Fitting a nanobody to a thioredoxin family protein

How can a binder grip a surface that mixes greasy patches with charges? The site considered here, on a thioredoxin family protein from Isosphaeraceae, is made mostly of loops. A tryptophan, an isoleucine and several prolines offer nonpolar surface, while nearby aspartates and arginines need water or polar partners. The binder, a 120-residue nanobody, has to cover the former without stranding the latter. None of these binders has been made or tested, and all structures and binding effects are predictions.

The target, which may be one domain of a larger protein: MTNPRPIPGWTPSTPEISGASIHDLAQRHPALAVHFWAPWNGHDPTMDRNIQPIRERFAGRVHFVSCNIDLAANDELARRCRIRNVPTLVVLVDGDPREPIVGCRGPDTLAAAIEVRLVSSESKRWRPFGTR

The starting nanobody: QVQLVESGGGLVQAGGSLRLSCAASGSTSGIFLMGWYRQAPGKQREVVATSKSDGGTYYADSVKGRFTISRDNDKNTVDLQMNNLKPEDTADYYCRALSIGYDGYLYSYWGQGTQVTVSS

In silico complex, binder last:
């Protein structure tokens, strides 16, 4: 019931990215999982701990990164991913954000939610206007 | 939809104090966090202090014990009392509001900034 206090100076264990680098990352990694986080949010350390045991389960399939929503350069990526609060994990498949995974989830629940986003029919139907 | 107006910046000697103030106007009912951020030349913008509408506060480690954030929910203002200022506190200071819109999504609003210069 008690909201955990934020930990000053804490950062996620996964590599930090900026919204400016997302296109290059998406070209190198067909599937990304982006942990949106903030220094003032006490639940983000728990989310990061829950991500750790599943990174190996997704090795070679999903590249895990973090995005700090307190940096103005990341405002557009956060809007494009339609995040509602932090912590939130967003899976991008070929650069296309899937439905956000909102809130702290245990490792098995989080892994199942990621699997759903990887096989979503949305990726099969998506075609940017004008792409030939 | 939300406008933020900062005031209170200026030049101060090391060891001195300043008080920054920020007033929010417009569609303010969805704001759940207001805070102060700063950007020194050549550095990334960083959080200084935040105040959630439920009363929770956060301070960056570098300012804890020296800075105090206070929020007036009736006036939609957030103030930053900065004591024992150091030259490394020199930066542009920005007010920020985080809001949940009617669509349920997170929106971020920034003020224009106010300069704080701390001389040795």
């Amino acid at each position: 019931m008690t909201n955990p206090r934020p930990i000053p100076g804490w950062t996620p264990s996964t590599p930090e990215i900026s919204g400016a680098s997302i296109h290059d990352l998406a070209q190198r990694h067909p599937a990304l999982a982006v942990h949106f986080w903030a220094p003032w949010n006490g639940h983000d350390p728990t989310m990061d701990r829950n991500i750790q045991p599943i990174r190996e389960r997704f090795a070679g399939r999903v590249h895990f990164v973090s995005c700090n929503i307190d940096l103005a350069a990341n405002d557009e990526l956060a809007r494009r991913c339609r995040i509602r609060n932090v912590p939130t994990l967003v899976v991008l498949v070929d650069g296309d954000p899937r439905e956000p995974i909102v809130g702290c989830r245990g490792p098995d629940t989080l892994a199942a939610a990621i699997e759903v986003r990887l096989v979503s029919s949305e990726s099969k139907r998506w075609r940017p206007f004008g792409t030939r | 939809q939300v406008q933020l107006v900062e005031s209170g910046g200026g030049l101060v000697q090391a060891g001195g104090s300043l008080r920054l103030s920020c007033a929010a106007s417009g569609s303010t009912s969805g704001i759940f966090l207001m805070g102060w951020y700063r950007q020194a030349p050549g550095k990334q913008r960083e959080v200084v202090a935040t105040s959630k509408s439920d009363g929770g506060t956060y301070y960056a480690d570098s300012v804890k014990g020296r800075f105090t954030i206070s929020r007036d929910n009736d006036k939609n203002t957030v103030d930053l009392q900065m004591n024992n200022l150091k030259p490394e506190d020199t930066a542009d200071y920005y007010c920020r509001a985080l809001s949940i819109g009617y669509d349920g999504y997170l929106y971020s609003y920034w003020g224009q900034g106010t300069q704080v210069t701390v001389s040795s």

Residues are numbered sequentially along each chain, not by an antibody scheme. At the outset, the binder's CDR1 and CDR2 loops gather around target Trp40, its framework meets target Asp70, and CDR3 reaches target Arg82, Ile83 and Arg84. Every edit is to the binder, and each variant is compared with the reference, meaning the best design so far.

Q: How is the Y58N+L106F variant predicted to bind compared with the reference?

A: Far more weakly, so neither edit is kept. In the reference, Tyr58 of CDR2 lies against target Pro6, Pro39 and Trp40. Leu106 of CDR3 touches target Ile83 and Arg84 and shares a backbone hydrogen bond with Ile83. The variant has no dependable placement on the target. Asparagine gives up a ring and phenylalanine adds bulk, but their effects cannot be separated.

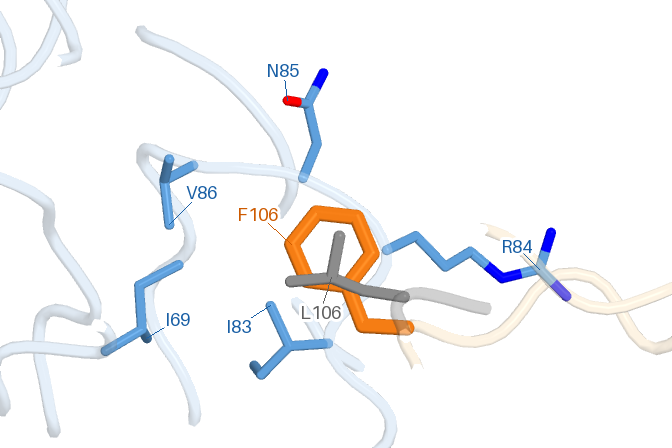
L106F beside target Ile69, Ile83 and Arg84, with the old side chain gray, the new one orange and target residues blue. These views use one predicted model apiece and draw its polar contacts as dashes; a bond that most other predictions lack is treated as absent in the text.

Q: Is predicted binding preserved, improved or reduced following L106V?

A: Greatly reduced, and Leu106 stays. Leucine rests against target Ile83 and Arg84, whereas with valine the model cannot settle on a binding arrangement. Valine is also nonpolar, but it is shorter and branches next to the backbone, so it may lack the reach this spot needs.

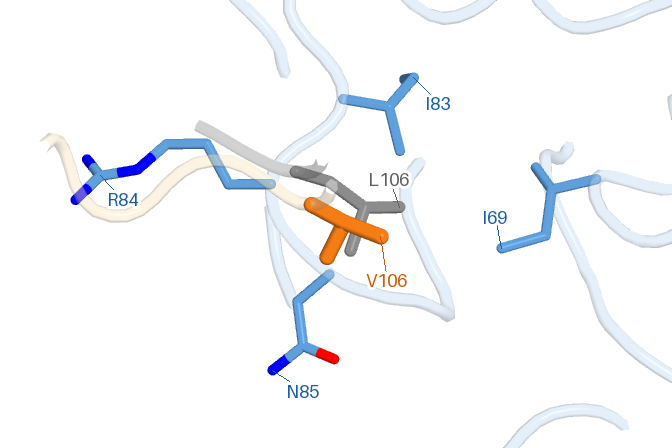
L106V with target Ile69, Ile83, Arg84 and Asn85.

Q: Could you tell me whether G104A+L106M improves affinity for the target?

A: Yes, predicted affinity improves, and this variant becomes the reference. In CDR3, Ala104 only grazes target Arg84, as glycine did. Met106 retains leucine's contacts and backbone hydrogen bond and also reaches target Ile69. The gain comes even though binder Lys64 now lies near the like-charged target Arg5. Methionine's long, flexible chain is a plausible cause, but alanine could also steady the loop, and neither edit is tried alone.

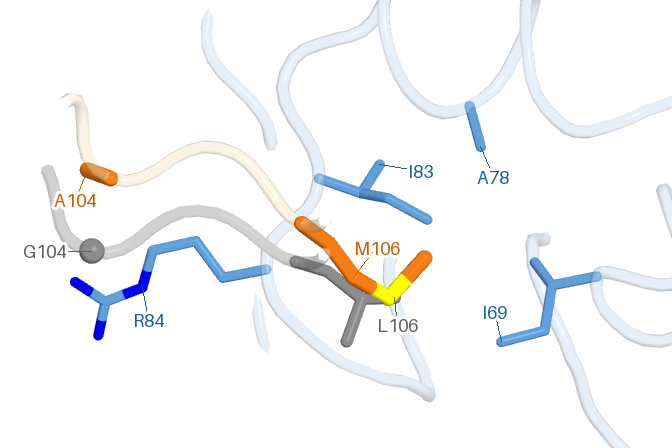
G104A+L106M with target Ile69, Ala78, Ile83 and Arg84.

Q: What does L33V do to affinity for the target?

A: It lowers predicted affinity sharply and is dropped. Leu33 in CDR1 leans on target Trp40, and valine still touches that ring, so the contacts alone do not explain the loss. A shorter side chain may cover the ring less snugly.

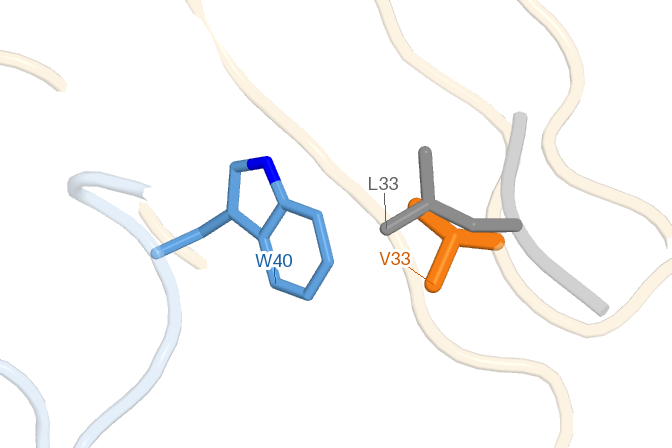
L33V next to target Trp40.

Q: Does Y58R reduce the binder's affinity for the target?

A: Yes, the prediction is a large reduction, and Tyr58 remains. No reliable complex emerges once arginine replaces the ring that meets target Pro6, Pro39 and Trp40. Prolines and tryptophan pair well with aromatic faces, which a flexible, charged side chain probably imitates poorly.

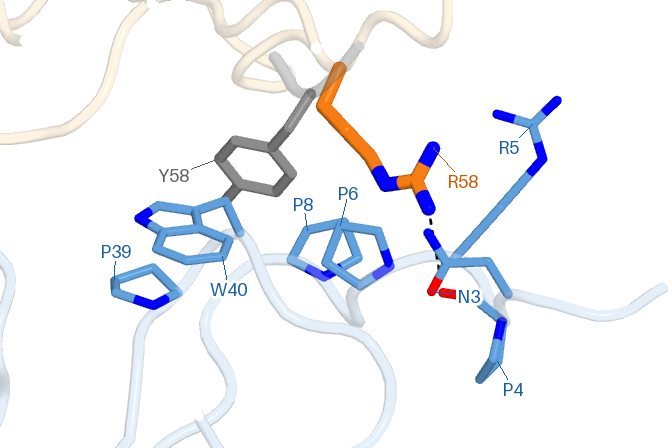
Y58R with target Arg5, Pro6, Pro8, Pro39 and Trp40.

Q: If I100W were adopted, would it be worth keeping for binding purposes?

A: No, modelled binding declines steeply. Ile100 in CDR3 touches target Arg84, and so does tryptophan. An aromatic ring can pair favorably with arginine, but this one finds no additional partner. The contacts leave the decline unexplained, though the extra bulk may disturb the loop.

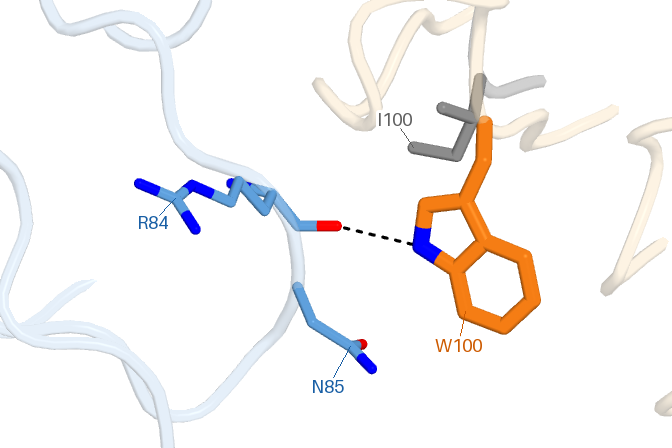
I100W near target Arg84 and Asn85.

Q: How does the Y105L variant bind compared with the reference?

A: It is predicted to bind more tightly and takes over as the reference. Tyr105 in CDR3 lies against target Arg82 and hydrogen bonds to it. Leucine gives up the bond but keeps the contact, perhaps because it suits the nonpolar stem of arginine. Binder Lys64 also no longer sits close to target Arg5, which may relieve some repulsion. A hydrogen bond, it seems, can be expendable.

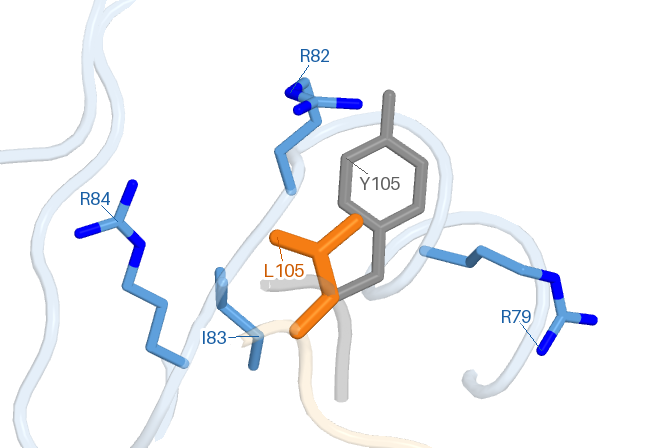
Y105L with target Arg79, Arg82, Ile83 and Arg84.

Q: Following Y58E+S108L, is binding preserved, improved or reduced?

A: Heavily reduced in the prediction, so both edits are discarded. In the reference, binder Tyr58 spans target Pro6, Pro8, Pro39 and Trp40, while Ser108 in CDR3 just brushes target Asp75. The variant cannot be placed with confidence. Putting a charge on the proline patch looks the likelier problem, but this pair cannot establish that.

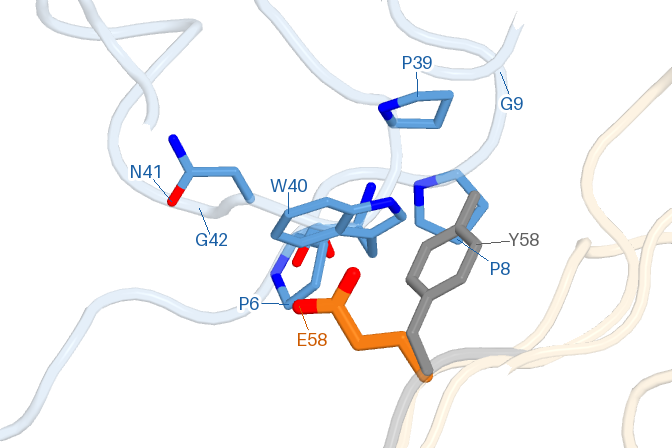
Y58E, overlaid on the earlier design's pose, with target Pro6, Pro8, Pro39 and Trp40.

Q: Would you say that L98W improves affinity for the target?

A: Yes, computed affinity improves, and the variant is the new reference. Leu98 in CDR3 touches only target Trp40. Tryptophan keeps that contact, extends to target Ile69 and hydrogen bonds to target Asp70. A broad nonpolar ring bearing a hydrogen bond donor seems well matched to this mixed surface.

The surroundings adjust too. Binder Phe32 meets target Trp40, and binder Met106 reaches target Asn85. Binder Arg96 moves its hydrogen bond from the backbone of target Ile69 to that of Asp70 and loses its salt bridge with Asp75, while binder Trp110 leaves target Ala72.

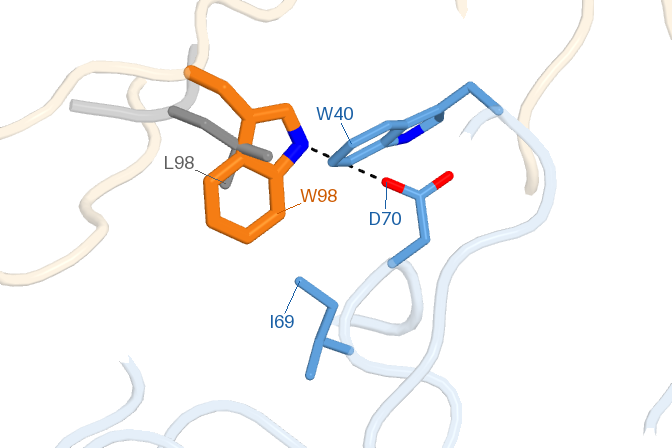
L98W with target Trp40, Ile69 and Asp70.

Q: Tell me what T50E+Y58L does to affinity for the target.

A: It lowers expected affinity by a wide margin, and neither edit goes forward. Thr50 and Tyr58, both in CDR2, touch target Trp40 in the reference, but the variant yields no trustworthy arrangement. A charge beside the tryptophan could be costly, as could losing the ring against the target's prolines. The blame cannot be divided.

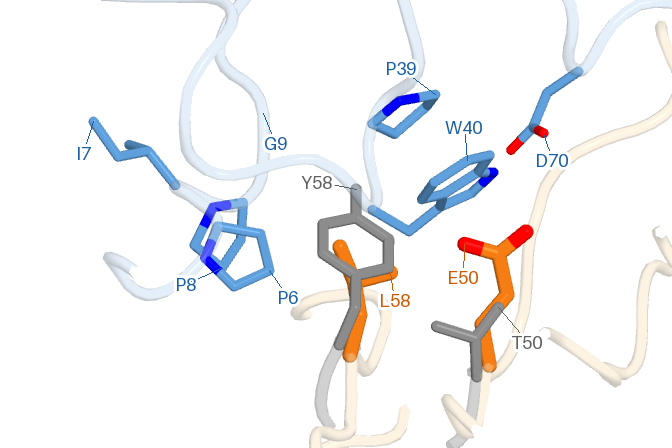
T50E+Y58L with target Pro6, Pro8, Pro39, Trp40 and Asp70.

Q: Does L33P reduce affinity for the target?

A: Yes, predicted affinity falls a long way, so Leu33 is retained. With proline, the binder's position on the target becomes uncertain. Proline has less reach toward target Trp40 than leucine, and its constrained backbone may distort CDR1.

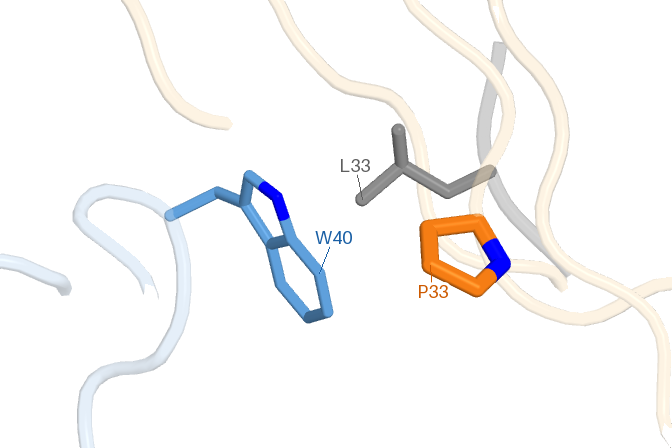
L33P next to target Trp40.

Q: Would L33I be worth keeping for the sake of binding?

A: No, binding is predicted to decline greatly. Isoleucine still touches target Trp40, but neighboring binder Phe32 loses its contact with that ring. Leucine and isoleucine have the same atoms, so shape appears to matter. Like valine, isoleucine branches next to the backbone, which may fit badly here.

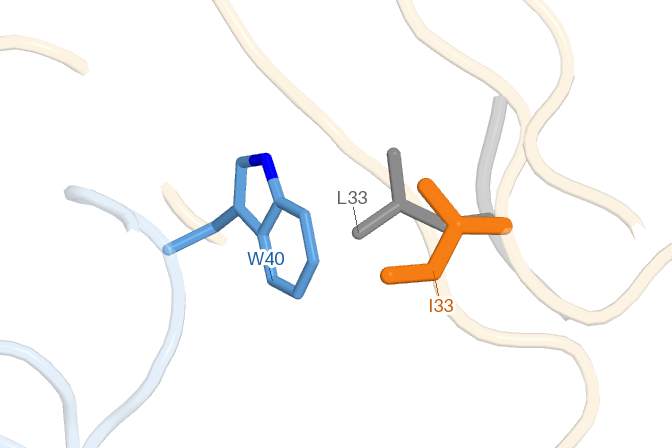
L33I next to target Trp40.

Q: How does the Y58E variant compare with the reference in binding?

A: It is modelled as binding far more weakly and is set aside. Glutamate forms a salt bridge with target Arg5 and still touches Pro6, but abandons Pro8, Pro39 and Trp40. Binder Arg96 gains contact with target Asp70, yet binder Phe32 leaves target Trp40, binder Val47 leaves target Pro39, and binder Trp98 loses its hydrogen bond. The salt bridge apparently cannot repay these losses, and glutamate does harm without S108L.

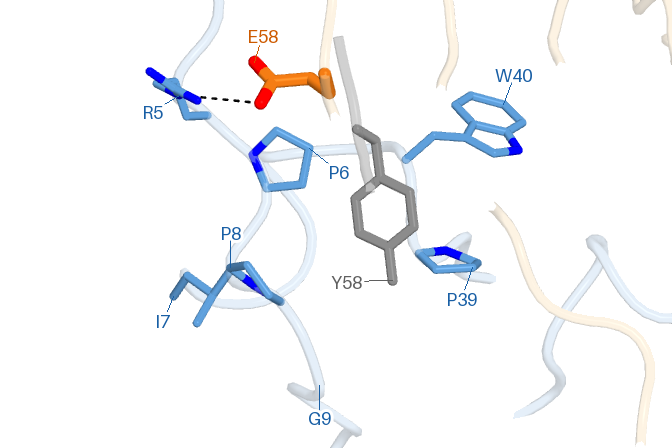
Y58E with target Arg5, Pro6, Pro8, Pro39 and Trp40.

Q: Is binding preserved, improved or reduced with F32W+L33P?

A: Much reduced, according to the prediction, and the reference stands. Phe32 and Leu33 of CDR1 both contact target Trp40, while the variant finds no convincing position. L33P alone already has this effect, so all we learn about tryptophan at position 32 is that it does not rescue the proline.

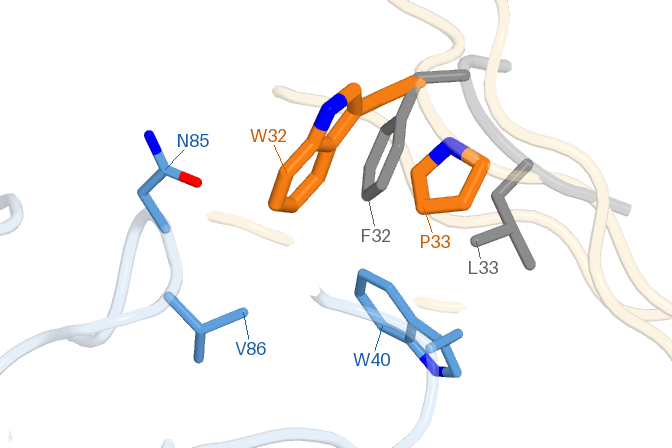
F32W+L33P with target Trp40, Asn85 and Val86.

Q: Can you tell me whether Y58M improves affinity for the target?

A: No, predicted affinity drops, though less severely than with arginine or glutamate, and tyrosine stays. Methionine holds on to target Pro6, Pro39 and Trp40 but misses Pro8. Binder Lys52 gains contact with target Trp40 and a hydrogen bond to its backbone. A flexible nonpolar chain seems only a partial substitute for a flat ring.

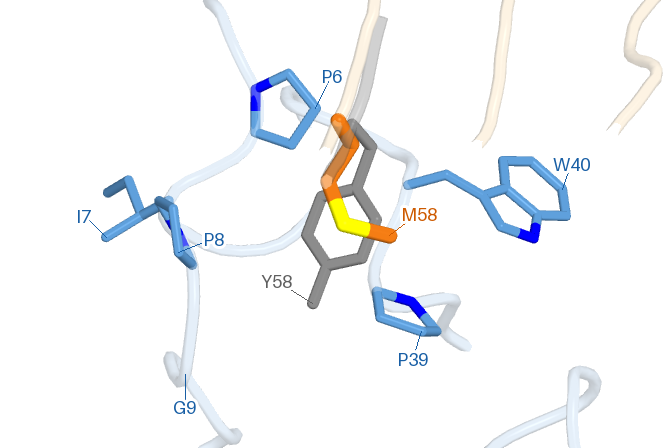
Y58M with target Pro6, Pro8, Pro39 and Trp40.

Q: What does Y58F do to affinity for the target?

A: It leaves computed affinity about unchanged, so the reference keeps Tyr58. Phenylalanine touches target Pro6, Pro39 and Trp40 and misses Pro8, just as methionine does, yet fares better. This suggests that the aromatic ring is what counts, and that tyrosine's hydroxyl and the Pro8 contact add little.

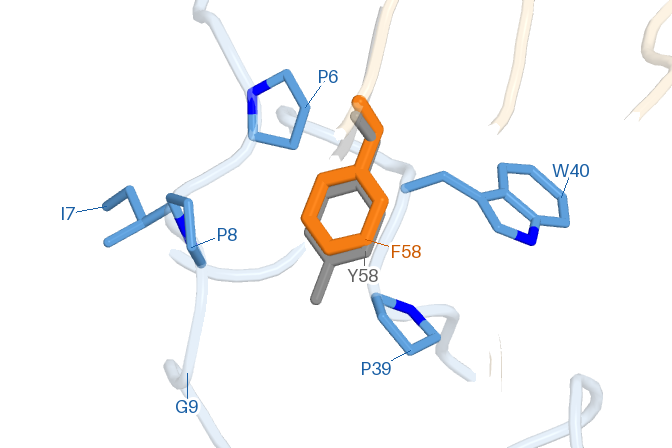
Y58F with target Pro6, Pro8, Pro39 and Trp40.

Q: Does M106S reduce the binder's affinity for the target?

A: Yes, a large reduction is predicted, and Met106 remains. Methionine touches target Ile69, Arg84 and Asn85 and pairs its backbone with Ile83. With serine the binder shifts. The new residue touches target Arg82 and Ile83 and hydrogen bonds to Arg84 and the backbones of Arg79 and Ile83. Meanwhile, binder Val47 and Tyr58 leave target Pro39, and binder Phe32 moves from target Trp40 to Arg84. The new polar contacts seem a poor exchange for a long nonpolar anchor.

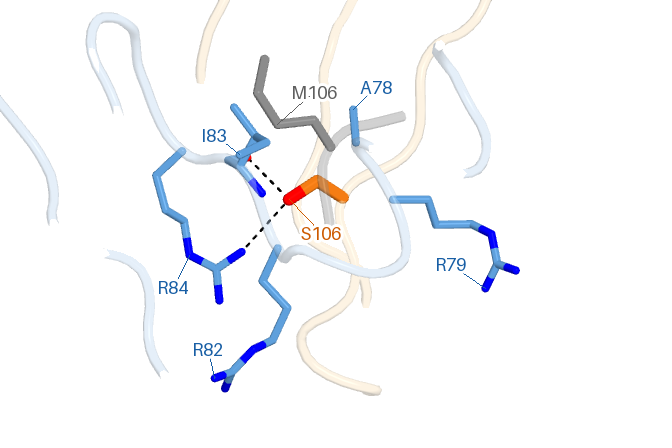
M106S, with the old binder overlaid on the new pose, beside target Arg79, Arg82, Ile83 and Arg84.

Q: If L105A were adopted, would it be worth keeping for binding?

A: No, expected binding declines sharply. Alanine loses leucine's contact with target Arg82 and only skims Arg84. Binder Met106 also loses its backbone hydrogen bond to target Ile83, binder Trp98 its bond to Asp70, and binder Phe32 its contact with Trp40. Position 105 probably needs enough bulk to keep CDR3 seated.

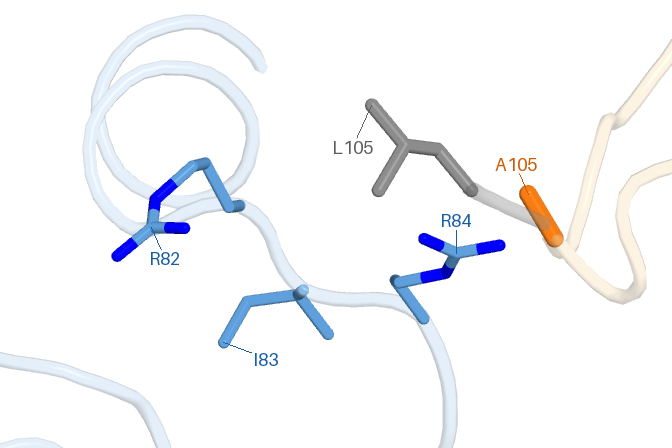
L105A with target Arg82, Ile83 and Arg84.

The best design overall carries L98W+G104A+Y105L+L106M, all in CDR3. It is predicted to bind far better than the starting nanobody, with a confidently modelled interface.

Its sequence: QVQLVESGGGLVQAGGSLRLSCAASGSTSGIFLMGWYRQAPGKQREVVATSKSDGGTYYADSVKGRFTISRDNDKNTVDLQMNNLKPEDTADYYCRAWSIGYDALMYSYWGQGTQVTVSS

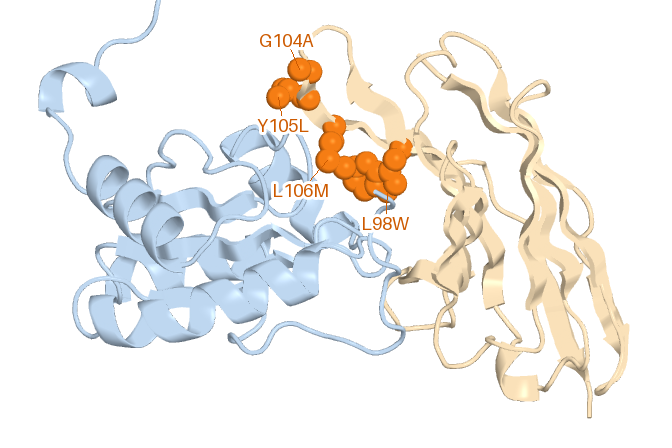
The whole final complex, with the target pale blue, the binder pale orange and side chains that differ from the start as orange spheres.

What does this target want from a binder? The predictions favor close nonpolar cover for target Trp40, supplied by binder Phe32, Leu33, Thr50, Tyr58 and Trp98. Position 33 prefers leucine to valine, isoleucine or proline. Position 58 favors an aromatic ring, either tyrosine or phenylalanine, against target Pro6, Pro39 and Trp40. Methionine is a weaker substitute there, and charged side chains are best avoided.

At position 98 the predictions favor tryptophan, which links target Trp40, Ile69 and Asp70. Binder Tyr37 and Arg96 also give Asp70 polar partners, though neither is varied here. Further along CDR3, leucine at 105 suits target Arg82 better than tyrosine or alanine. Position 106 favors a long nonpolar side chain, with its backbone bonded to target Ile83. Methionine, introduced together with Ala104, serves well, while valine and serine do not. Tryptophan at 100 is also disfavored. Across the site, the predictions reward well-fitted nonpolar contacts and warn against trading them for a new salt bridge or extra hydrogen bonds.